# Side-chain replacements in a minibinder against PmrI

The target was the bacterial polymyxin resistance protein PmrI.

Target sequence: MLILGVNGFIGNHLTERLLRDDRYDIYGLDIGSDAISRFLDNPRFHFVEGDISIHSEWIEYHIKKCDVVLPLVAIATPIEYTRNPLRVFELDFEENLKIVRDCVKYNKRIIFPSTSEVYGMCDDKEFDEDHSRLIVGPINKQRWIYSVSKQLLDRVIWAYGAKEGLKFTLFRPFNWMGPRLDNLDAARIGSSRAITQLILNLVEGSPIKLMDGGAQKRCFTDINDGIEALFRIIENRDGLCDGQIVNIGNPTNEASIRELAEMLLESFNNHPLRDRFPPFAGFKDVESSSYYGKGYQDVEHRTPSIKNAHRLLGWQPTIEMKQTVADTLDYFLRTTVQEGNGA

Starting minibinder: MTVEEVKAAIRALFQEFRPKSETVLALRKKQAAGIPLTPEEAELLRSNEARLAVLRVRLRQSREIRGAVFRGEEPDLDDYPHFKAWLEANR

Folding the sequences together gives this model.
């Protein structure tokens, strides 16, 4: 199996899961190795430190060698969509398109990371892979370049499936959370997901800023639930996942950003390491400027239908949000203490 | 500095990096299998790991510069001393 972006959040958790099974031989590429370093001595794990934009020959060779290709490399942090839209286009579309074409050339199965963001401004109660409309915002809102890049690849992969016989599965993660989601250094420069930013505020004793009171709601998914679904997609029992699009989310784990922050604070206040960190500095509600009040923002709710995941995989999520929040916080608090002890 | 110039620098850094990385991984797999390294292999592991540590810093800074160039910024190479040193040594 070939995993590009093997050191990333999905990649390192998936690698751990796959290596429990002696049926898998993994070839991985990433620009760093800190999260997968614990696997480097495993004889079924073959890692190269490299760059997807530079190492096209190594990638093509391993696409030809492997049975299944999982290209996880993307810029998927929202701040980067407006900060560096042309780099998002180059990496998320152009470089990934080369990988898709090599999978077609060598007749190799691709499992492509689509995104819940392709649904965009869709107003359906539940987002359905086969029936929901994909509604993008205006051109002058550069943040849409990520969802458009992913949607266009979804459509190109679908067309290659229909016209060239490409075996594929598209999976759409809905806000996966857990240990090693981003890092605190990325949070300091605004390049992290909401939970990691909120954890940084607790760790540093800075106020938690809630945009518009943190009223927007999301469905959050434990990384272990997400990885189990992705593992079953990889197994592809009876070829059931061929030509399919699969939402991977937890529709029962709906919370506002404010509710997420309150869960974090409760877990923080009860944590064994609580006294190693500054006092909680309070919540600060921040009014959106014209920048945050733009009409292209995500809908108030992003709820997946999981009917395809249940039907195709026999899968449903099992881990409740409170546990996921506690596990994520525990990771970052322990890591921070360990780094401080090395100073 | 242009996008193409920074990509060429990253490419050049990886031309040294890749064979050293492969050597280190092969020797570490040998150790994990319980096979002792010879004194020559142990020295090769140490020297390549030390060089890879230097190259990783240079590669990280070069990718940060790539991001800045894609944003249309003019990066100050004084903020990237390890990349600047490599660039000067290879001109």
């Amino acid at each position: 199996m070939l995993i590009l972006g093997v050191n990333g959040f999905i990649g390192n958790h998936l690698t751990e899961r796959l290596l429990r099974d002696d049926r898998y031989d993994i070839y991985g590429l990433d620009i760093g190795s800190d999260a997968i370093s614990r696997f480097l001595d495993n004889p079924r794990f073959h890692f190269v430190e490299g760059d997807i934009s530079i190492h096209s020959e190594w990638i093509e060779y391993h696409i030809k060698k492997c049975d299944v290709v999982l290209p996880l490399v993307a810029i998927a942090t929202p701040i980067e969509y407006t900060r560096n839209p042309l780099r998002v286009f180059e990496l998320d579309f152009e470089e990934n398109l080369k990988i898709v074409r090599d999978c077609v050339k060598y007749n190799k199965r691709i499992i492509f990371p689509s995104t819940s963001e392709v649904y965009g401004m869709c107003d359906d109660k539940e987002f359905d892979e086969d029936h929901s409309r994909l509604i993008v915002g205006p051109i002058n809102k550069q943040r849409w370049i990520y969802s458009v890049s992913k949607q266009l690849l979804d459509r190109v992969i679908w067309a290659y499936g229909a016209k060239e016989g490409l075996k594929f599965t598209l999976f759409r993660p809905f806000n996966w959370m857990g240990p090693r989601l981003d890092n605190l250094d990325a949070a300091r420069i605004g390049s992290s997901r909401a939970i990691t930013q909120l954890i940084l505020n607790l760790v540093e004793g800075s106020p938690i800023k809630l945009m518009d009171g943190g009223a927007q709601k999301r469905c959050f998914t434990d990384i272990n639930d997400g990885i189990e679904a992705l593992f079953r997609i990889i197994e592809n029992r009876d070829g059931l996942c061929d030509g399919q699009i699969v939402n991977i989310g937890n529709p029962t784990n709906e919370a506002s950003i404010r509710e997420l922050a309150e869960m974090l604070l409760e877990s923080f206040n009860n944590h064994p390491l609580r006294d190693r960190f500054p006092p909680f500095a309070g919540f600060k509600d921040v009014e959106s400027s014209s920048y945050y009040g733009k009409g292209y923002q995500d809908v108030e709710h992003r709820t997946p239908s999981i009917k395809n995941a249940h039907r195709l995989l026999g899968w449903q999520p099992t881990i409740e949000m409170k546990q996921t929040v506690a596990d994520t916080l525990d990771y970052f608090l322990r890591t921070t203490v360990q780094e401080g002890n090395g100073a | 500095m242009t996008v193409e110039e920074v990509k060429a620098a990253i490419r050049a850094l990886f031309q040294e990096f890749r064979p050293k990385s492969e050597t280190v991984l092969a020797l570490r797999k040998k150790q994990a299998a319980g096979i002792p390294l010879t004194p020559e292999e142990a020295e090769l592991l140490r020297s390549n790991e030390a060089r890879l540590a230097v190259l990783r810093v240079r590669l990280r800074q070069s990718r940060e510069i790539r991001g800045a160039v894609f944003r249309g910024e003019e990066p100050d190479l004084d903020d990237y001393p390890h990349f600047k040193a490599w660039l000067e040594a290879n001109r």

All structures, and all verdicts on whether binding rose, fell or held steady, were computed rather than measured.

## Step 1: A32K and R66M

Replacing two binder residues, A32K and R66M, sharply reduced predicted binding, and the starting design remained the baseline. Ala32, in the first helix, had rested against the target's Asp41. Arg66, in the second, had formed a salt bridge with the target's Asp51. The variant could not be placed reliably on PmrI, and the effects of the two replacements could not be separated.

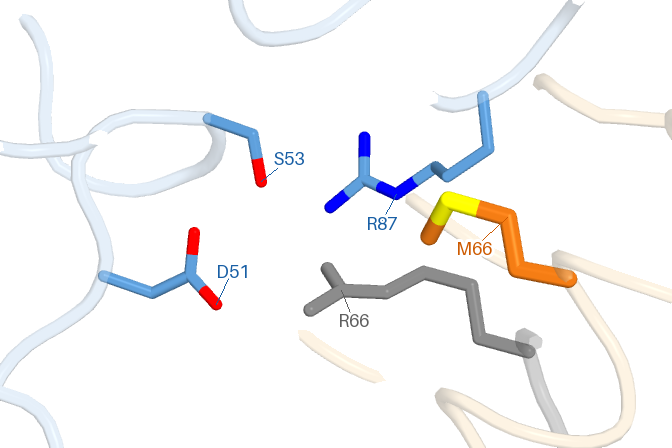
R66M, with the old side chain in gray, the new one in orange, and target residues Asp51, Ser53 and Arg87 in blue. Dashes in these pictures mark polar contacts in a single prediction; the text counts only contacts that most of the models share.

## Step 2: K29W

K29W ranked far below the baseline and was dropped. Lys29, in the first helix, had hydrogen-bonded to the backbone of the target's Phe45. With tryptophan there, no dependable binding arrangement emerged. A rigid, bulky ring may have fitted poorly where a flexible chain had been.

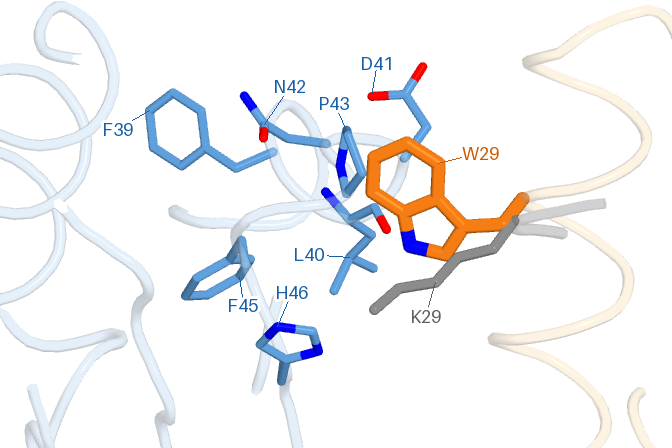
K29W laid onto the earlier design's pose, near target residues including Leu40, Asp41 and Phe45.

## Step 3: G67E

G67E improved predicted binding and became the baseline. Both glycine and glutamate made a backbone hydrogen bond to the target's Asn84, so the contacts did not explain the gain. One possibility is that glutamate, which favors helices much more than glycine does, steadied the binder's second helix.

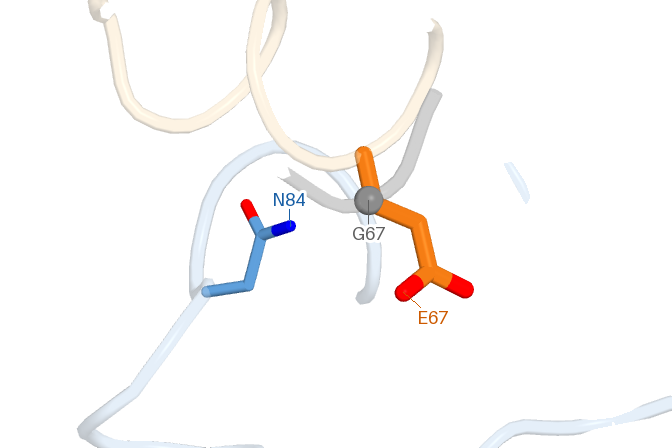
G67E beside the target's Asn84.

## Step 4: F14K

With F14K, predicted binding was essentially unchanged, and the baseline kept phenylalanine. This first-helix ring had lain against the target's Gly50, Asp51 and His55. Lysine instead touched the target's Ile54, hydrogen-bonded to its backbone and paired with Glu57.

The binder also shifted, bringing its Arg63 against the target's Ser53 and Ile54 and near the like-charged Arg87. Binder residues Lys7, Arg11 and Lys29 lost their respective links to Glu90, Ile54 and Phe45. Gains and losses apparently balanced.

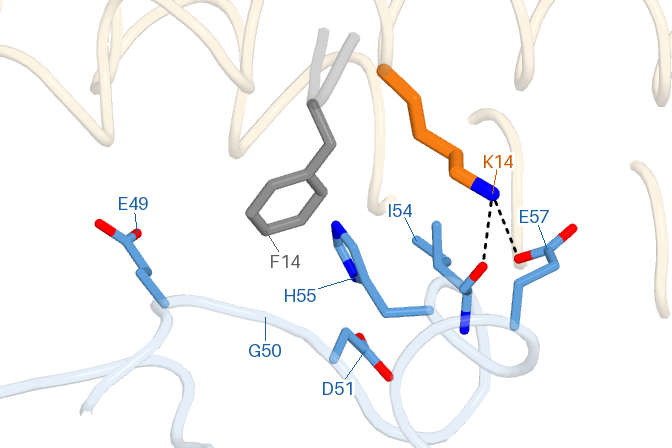
F14K with target residues including Asp51, Ile54, His55 and Glu57.

## Step 5: R18E and R66W

The pair R18E and R66W ranked about level with the baseline and was not kept. In the first helix, Arg18 had leaned on the target's His55 and Trp58, whereas Glu18 hydrogen-bonded to His55. Trp66 gave up the Asp51 salt bridge but settled against the target's Ser53 and Arg87, while the binder's Glu67 came near the target's like-charged Glu80. The bridge was therefore dispensable in this combination, perhaps because new packing compensated.

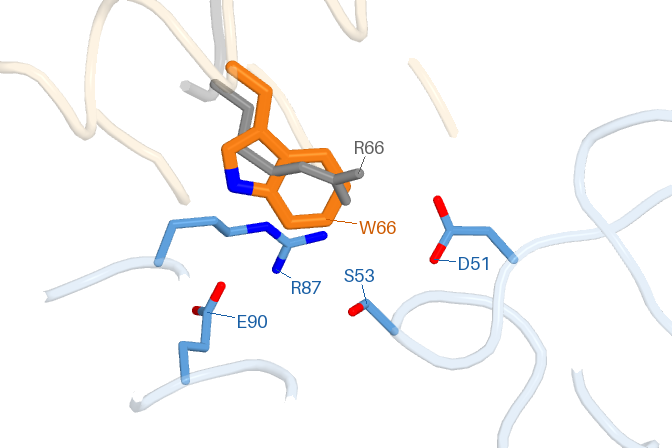
R66W among target residues Asp51, Ser53, Arg87 and Glu90.

## Step 6: F14Y

The modelled interface improved greatly with F14Y, which joined G67E in the baseline. Tyrosine covered the same target residues as phenylalanine: Gly50, Asp51 and His55. Its hydroxyl may suit this fairly polar loop while the ring preserves the packing, although no new hydrogen bond appeared to account for the gain.

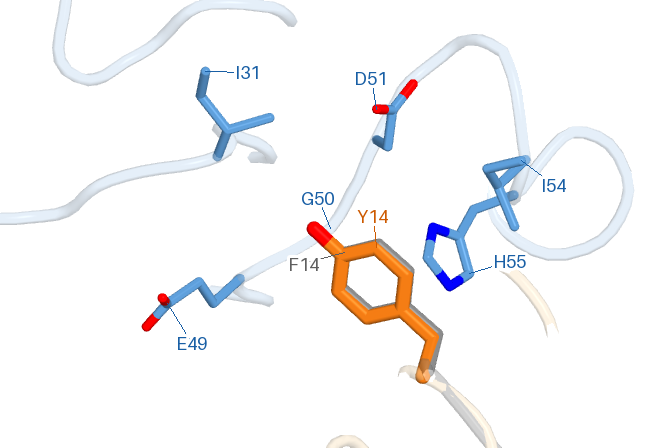
F14Y with target residues including Gly50, Asp51 and His55.

## Step 7: R63V

R63V was computed to be strongly unfavorable and was discarded. Arg63 had reached from the second helix to the target's Ile31, but valine made no lasting contact with PmrI. Arginine's long carbon chain can serve as a packing surface, and valine was probably too short to substitute. Added contact between the binder's Arg18 and the target's Trp58 did not make up the difference.

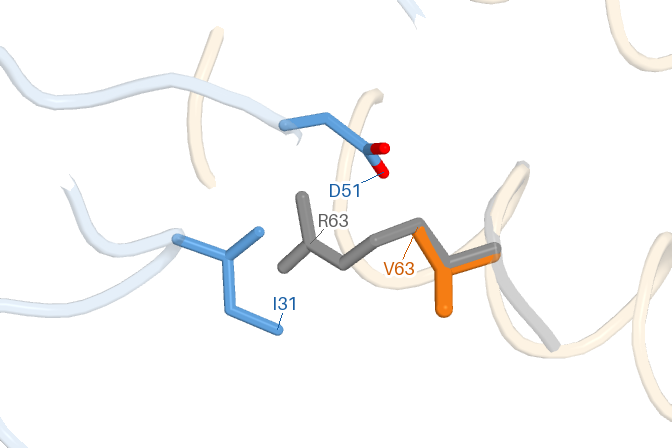
R63V with the target's Ile31 and Asp51.

## Step 8: F70I

F70I reduced predicted binding, so Phe70 stayed. From the second helix, its ring had spanned the target's Leu86, Arg87 and Glu90, while isoleucine reached only Leu86 and Arg87. The binder's Lys7 gained contact with the target's Ile54 but lost its Glu90 salt bridge, and Glu67 lost its hydrogen bonding to the target's Asn84. The broad ring may have helped hold these neighboring interactions in place.

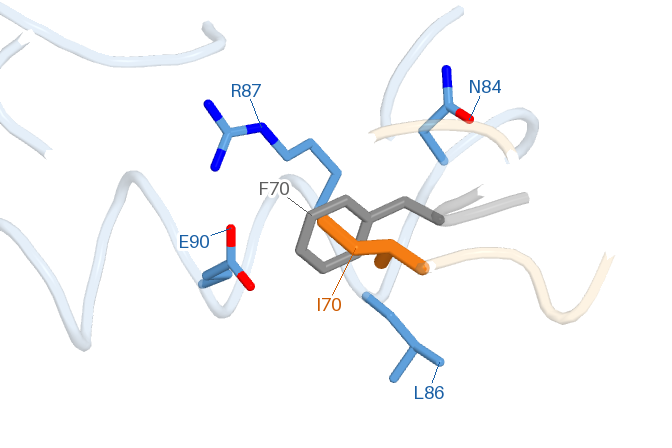
F70I facing target residues Asn84, Leu86, Arg87 and Glu90.

## Step 9: I10M and R18Q

Together, I10M and R18Q ranked higher, and both first-helix replacements were carried forward. Met10 kept isoleucine's contact with the target's Ile54 and extended to Asp51. Gln18 only grazed the target's His55, where arginine had rested more fully. The binder's Lys7 also gained packing against Ile54 and a salt bridge to Glu95 on the target. Methionine's flexible reach is a plausible contributor, but neither replacement was tested alone.

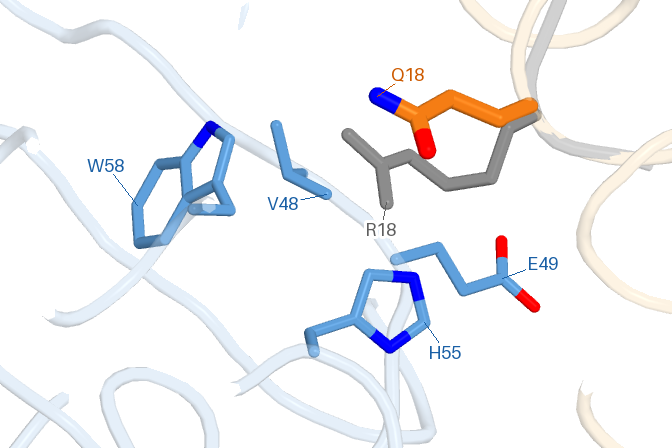
R18Q with target residues Val48, Glu49, His55 and Trp58.

## Step 10: K7E and E67D

K7E with E67D left predicted binding about the same, and the baseline stood. In the first helix, Glu7 still touched the target's Ile54 but lost lysine's salt bridges to Glu90 and Glu95.

By now, the baseline's Glu67 was paired with the target's Arg87. The shorter Asp67 kept that salt bridge and the backbone bond to Asn84, while losing further hydrogen bonding to Asn84 and packing against Arg87. The binder's Arg66 also lost its hydrogen bond to the target's Ser53. Why these losses cost so little was unclear, though exposed salt bridges often contribute only modestly.

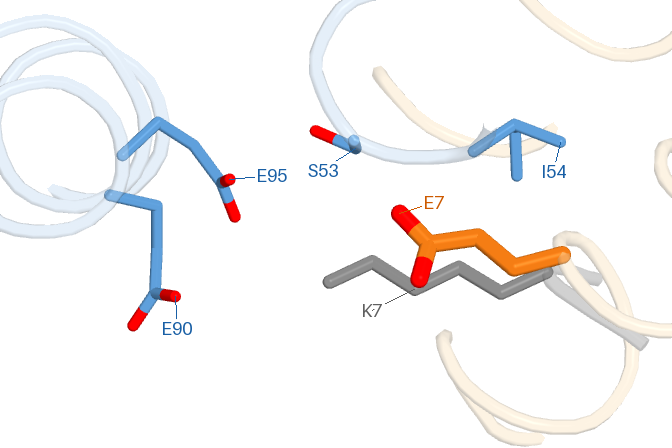
K7E near the target's Ser53, Ile54, Glu90 and Glu95.

## Step 11: Y14G and F70I

Combining Y14G with F70I made the modelled interface deteriorate severely, and neither was kept. Tyr14 had covered the target's Gly50, Asp51, Ile54 and His55, and Phe70 had lain along the target helix bearing Leu86. Without these rings, no convincing complex was predicted. F70I alone had been less damaging on an earlier baseline, suggesting that removing the side chain at position 14 added to the harm.

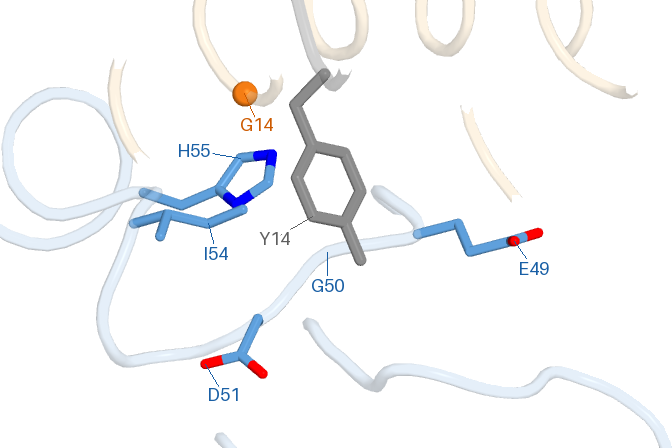
Y14G with target residues including Gly50, Asp51, Ile54 and His55.

## Step 12: R66D and E67T

The variant carrying R66D and E67T ranked much lower and was set aside. Asp66 formed a salt bridge with the target's Arg87, relieving a like-charge encounter but abandoning Asp51 and Ser53. Thr67 merely brushed the target's Asn84 and Arg87, which glutamate had engaged.

Elsewhere, the binder's Lys7 traded its salt bridges for a hydrogen bond to Ser53 and proximity to the positive Arg87, and its Arg71 gained a hydrogen bond to Asn84. The attractive new charge pair apparently could not repay the wider disruption.

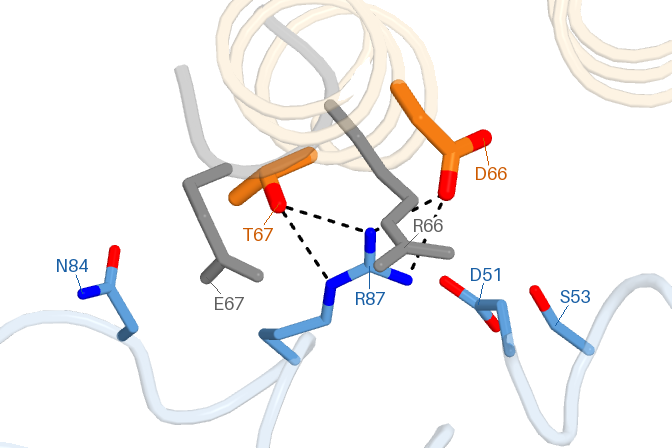
R66D and E67T with target residues Asp51, Ser53, Asn84 and Arg87.

## Step 13: F17S and R71S

Predicted binding fell steeply with F17S and R71S, leaving the baseline in place. Phe17, in the first helix, had pressed against the target's Glu49, and Arg71, in the second, against Asn84. The variant had no trustworthy placement on PmrI. Serine was plausibly too small at one or both positions.

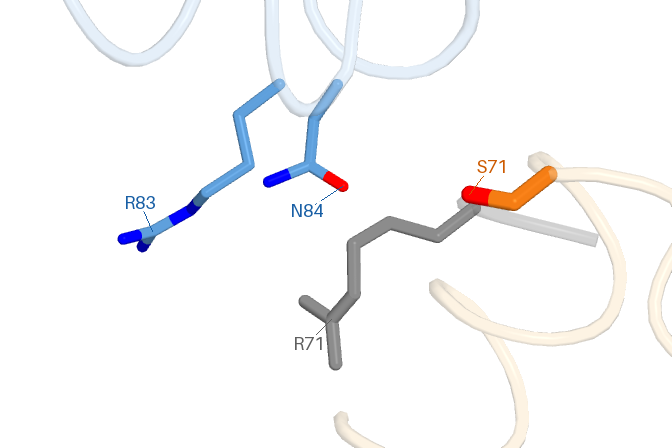
R71S beside the target's Arg83 and Asn84.

## Step 14: Y14H

Y14H was computed to be unfavorable, so tyrosine remained. Histidine retained contact with the target's Ile54 and His55 but not Gly50 or Asp51, while the binder's Lys29 regained its bond to the Phe45 backbone. The smaller ring seemingly covered too little of the loop, without the Glu57 salt bridge that lysine had found.

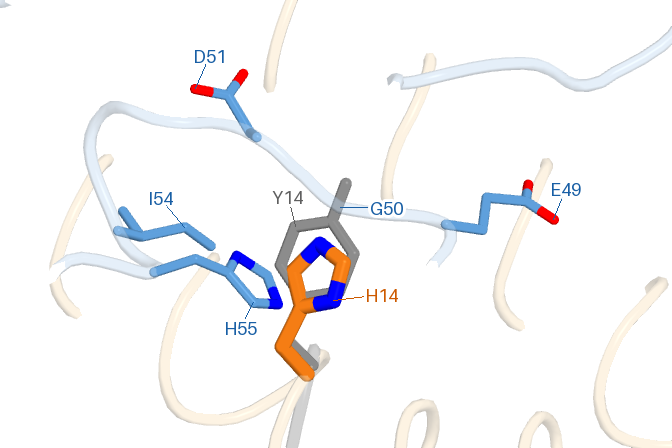
Y14H with target residues including Gly50, Asp51, Ile54 and His55.

## Step 15: R28K

R28K made no appreciable difference to the ranking and was not adopted. Arg28, in the first helix, had only skimmed the target's Asp41, and lysine found no consistent partner. A charge-preserving replacement at the rim probably had little to disturb.

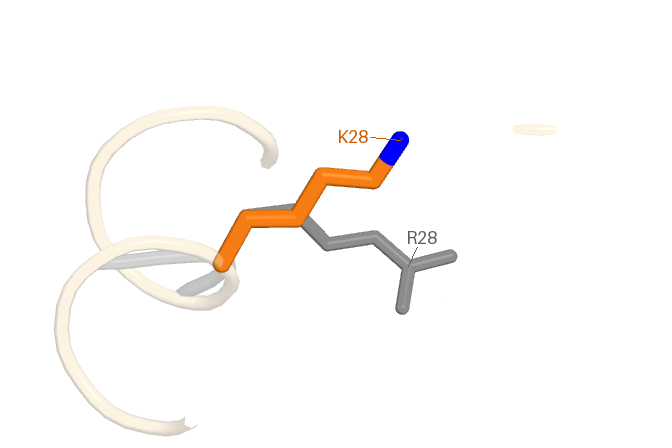
R28K, with no target residue close enough to be drawn.

## The final design

The best design was the baseline from step 9. It carried I10M, F14Y, R18Q and G67E, ranked far above the start and had a confidently predicted interface.

Final sequence: MTVEEVKAAMRALYQEFQPKSETVLALRKKQAAGIPLTPEEAELLRSNEARLAVLRVRLRQSREIREAVFRGEEPDLDDYPHFKAWLEANR

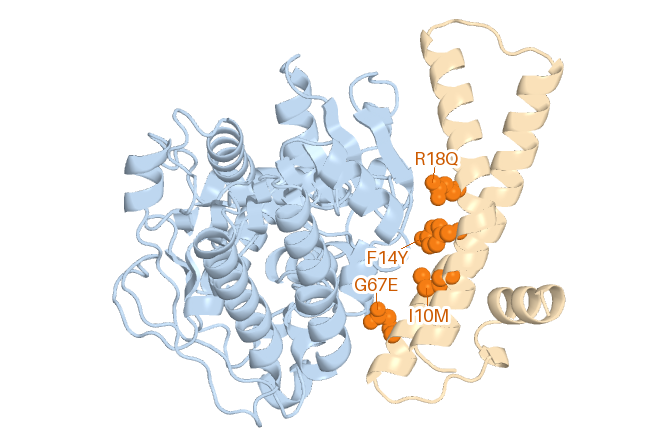
The final complex, with the target in pale blue, the binder in pale orange and side chains that differ from the start as orange spheres.

## What PmrI wants from a binder

The predictions favored broad coverage of the target loop from Gly50 to His55. At binder position 14, tyrosine ranked above phenylalanine and histidine. Methionine at 10 and glutamine at 18 were favorable as a pair.

On the binder's second helix, the predictions favored a long side chain at 63 to reach the target's Ile31, glutamate over glycine at 67 beside Asn84 and Arg87, and an aromatic ring at 70 across Leu86, Arg87 and Glu90. The salt bridges from binder positions 7 and 66 could be given up in some combinations. The binder's Arg11, Leu25 and Arg56 also contacted the target, but were never varied.

The modelled results argued against shrinking the side chains at binder positions 14, 63 and 70 without compensating contacts, and against tryptophan at 29. A32K with R66M, R66D with E67T, and F17S with R71S were all strongly disfavored, though each was tested only as a pair.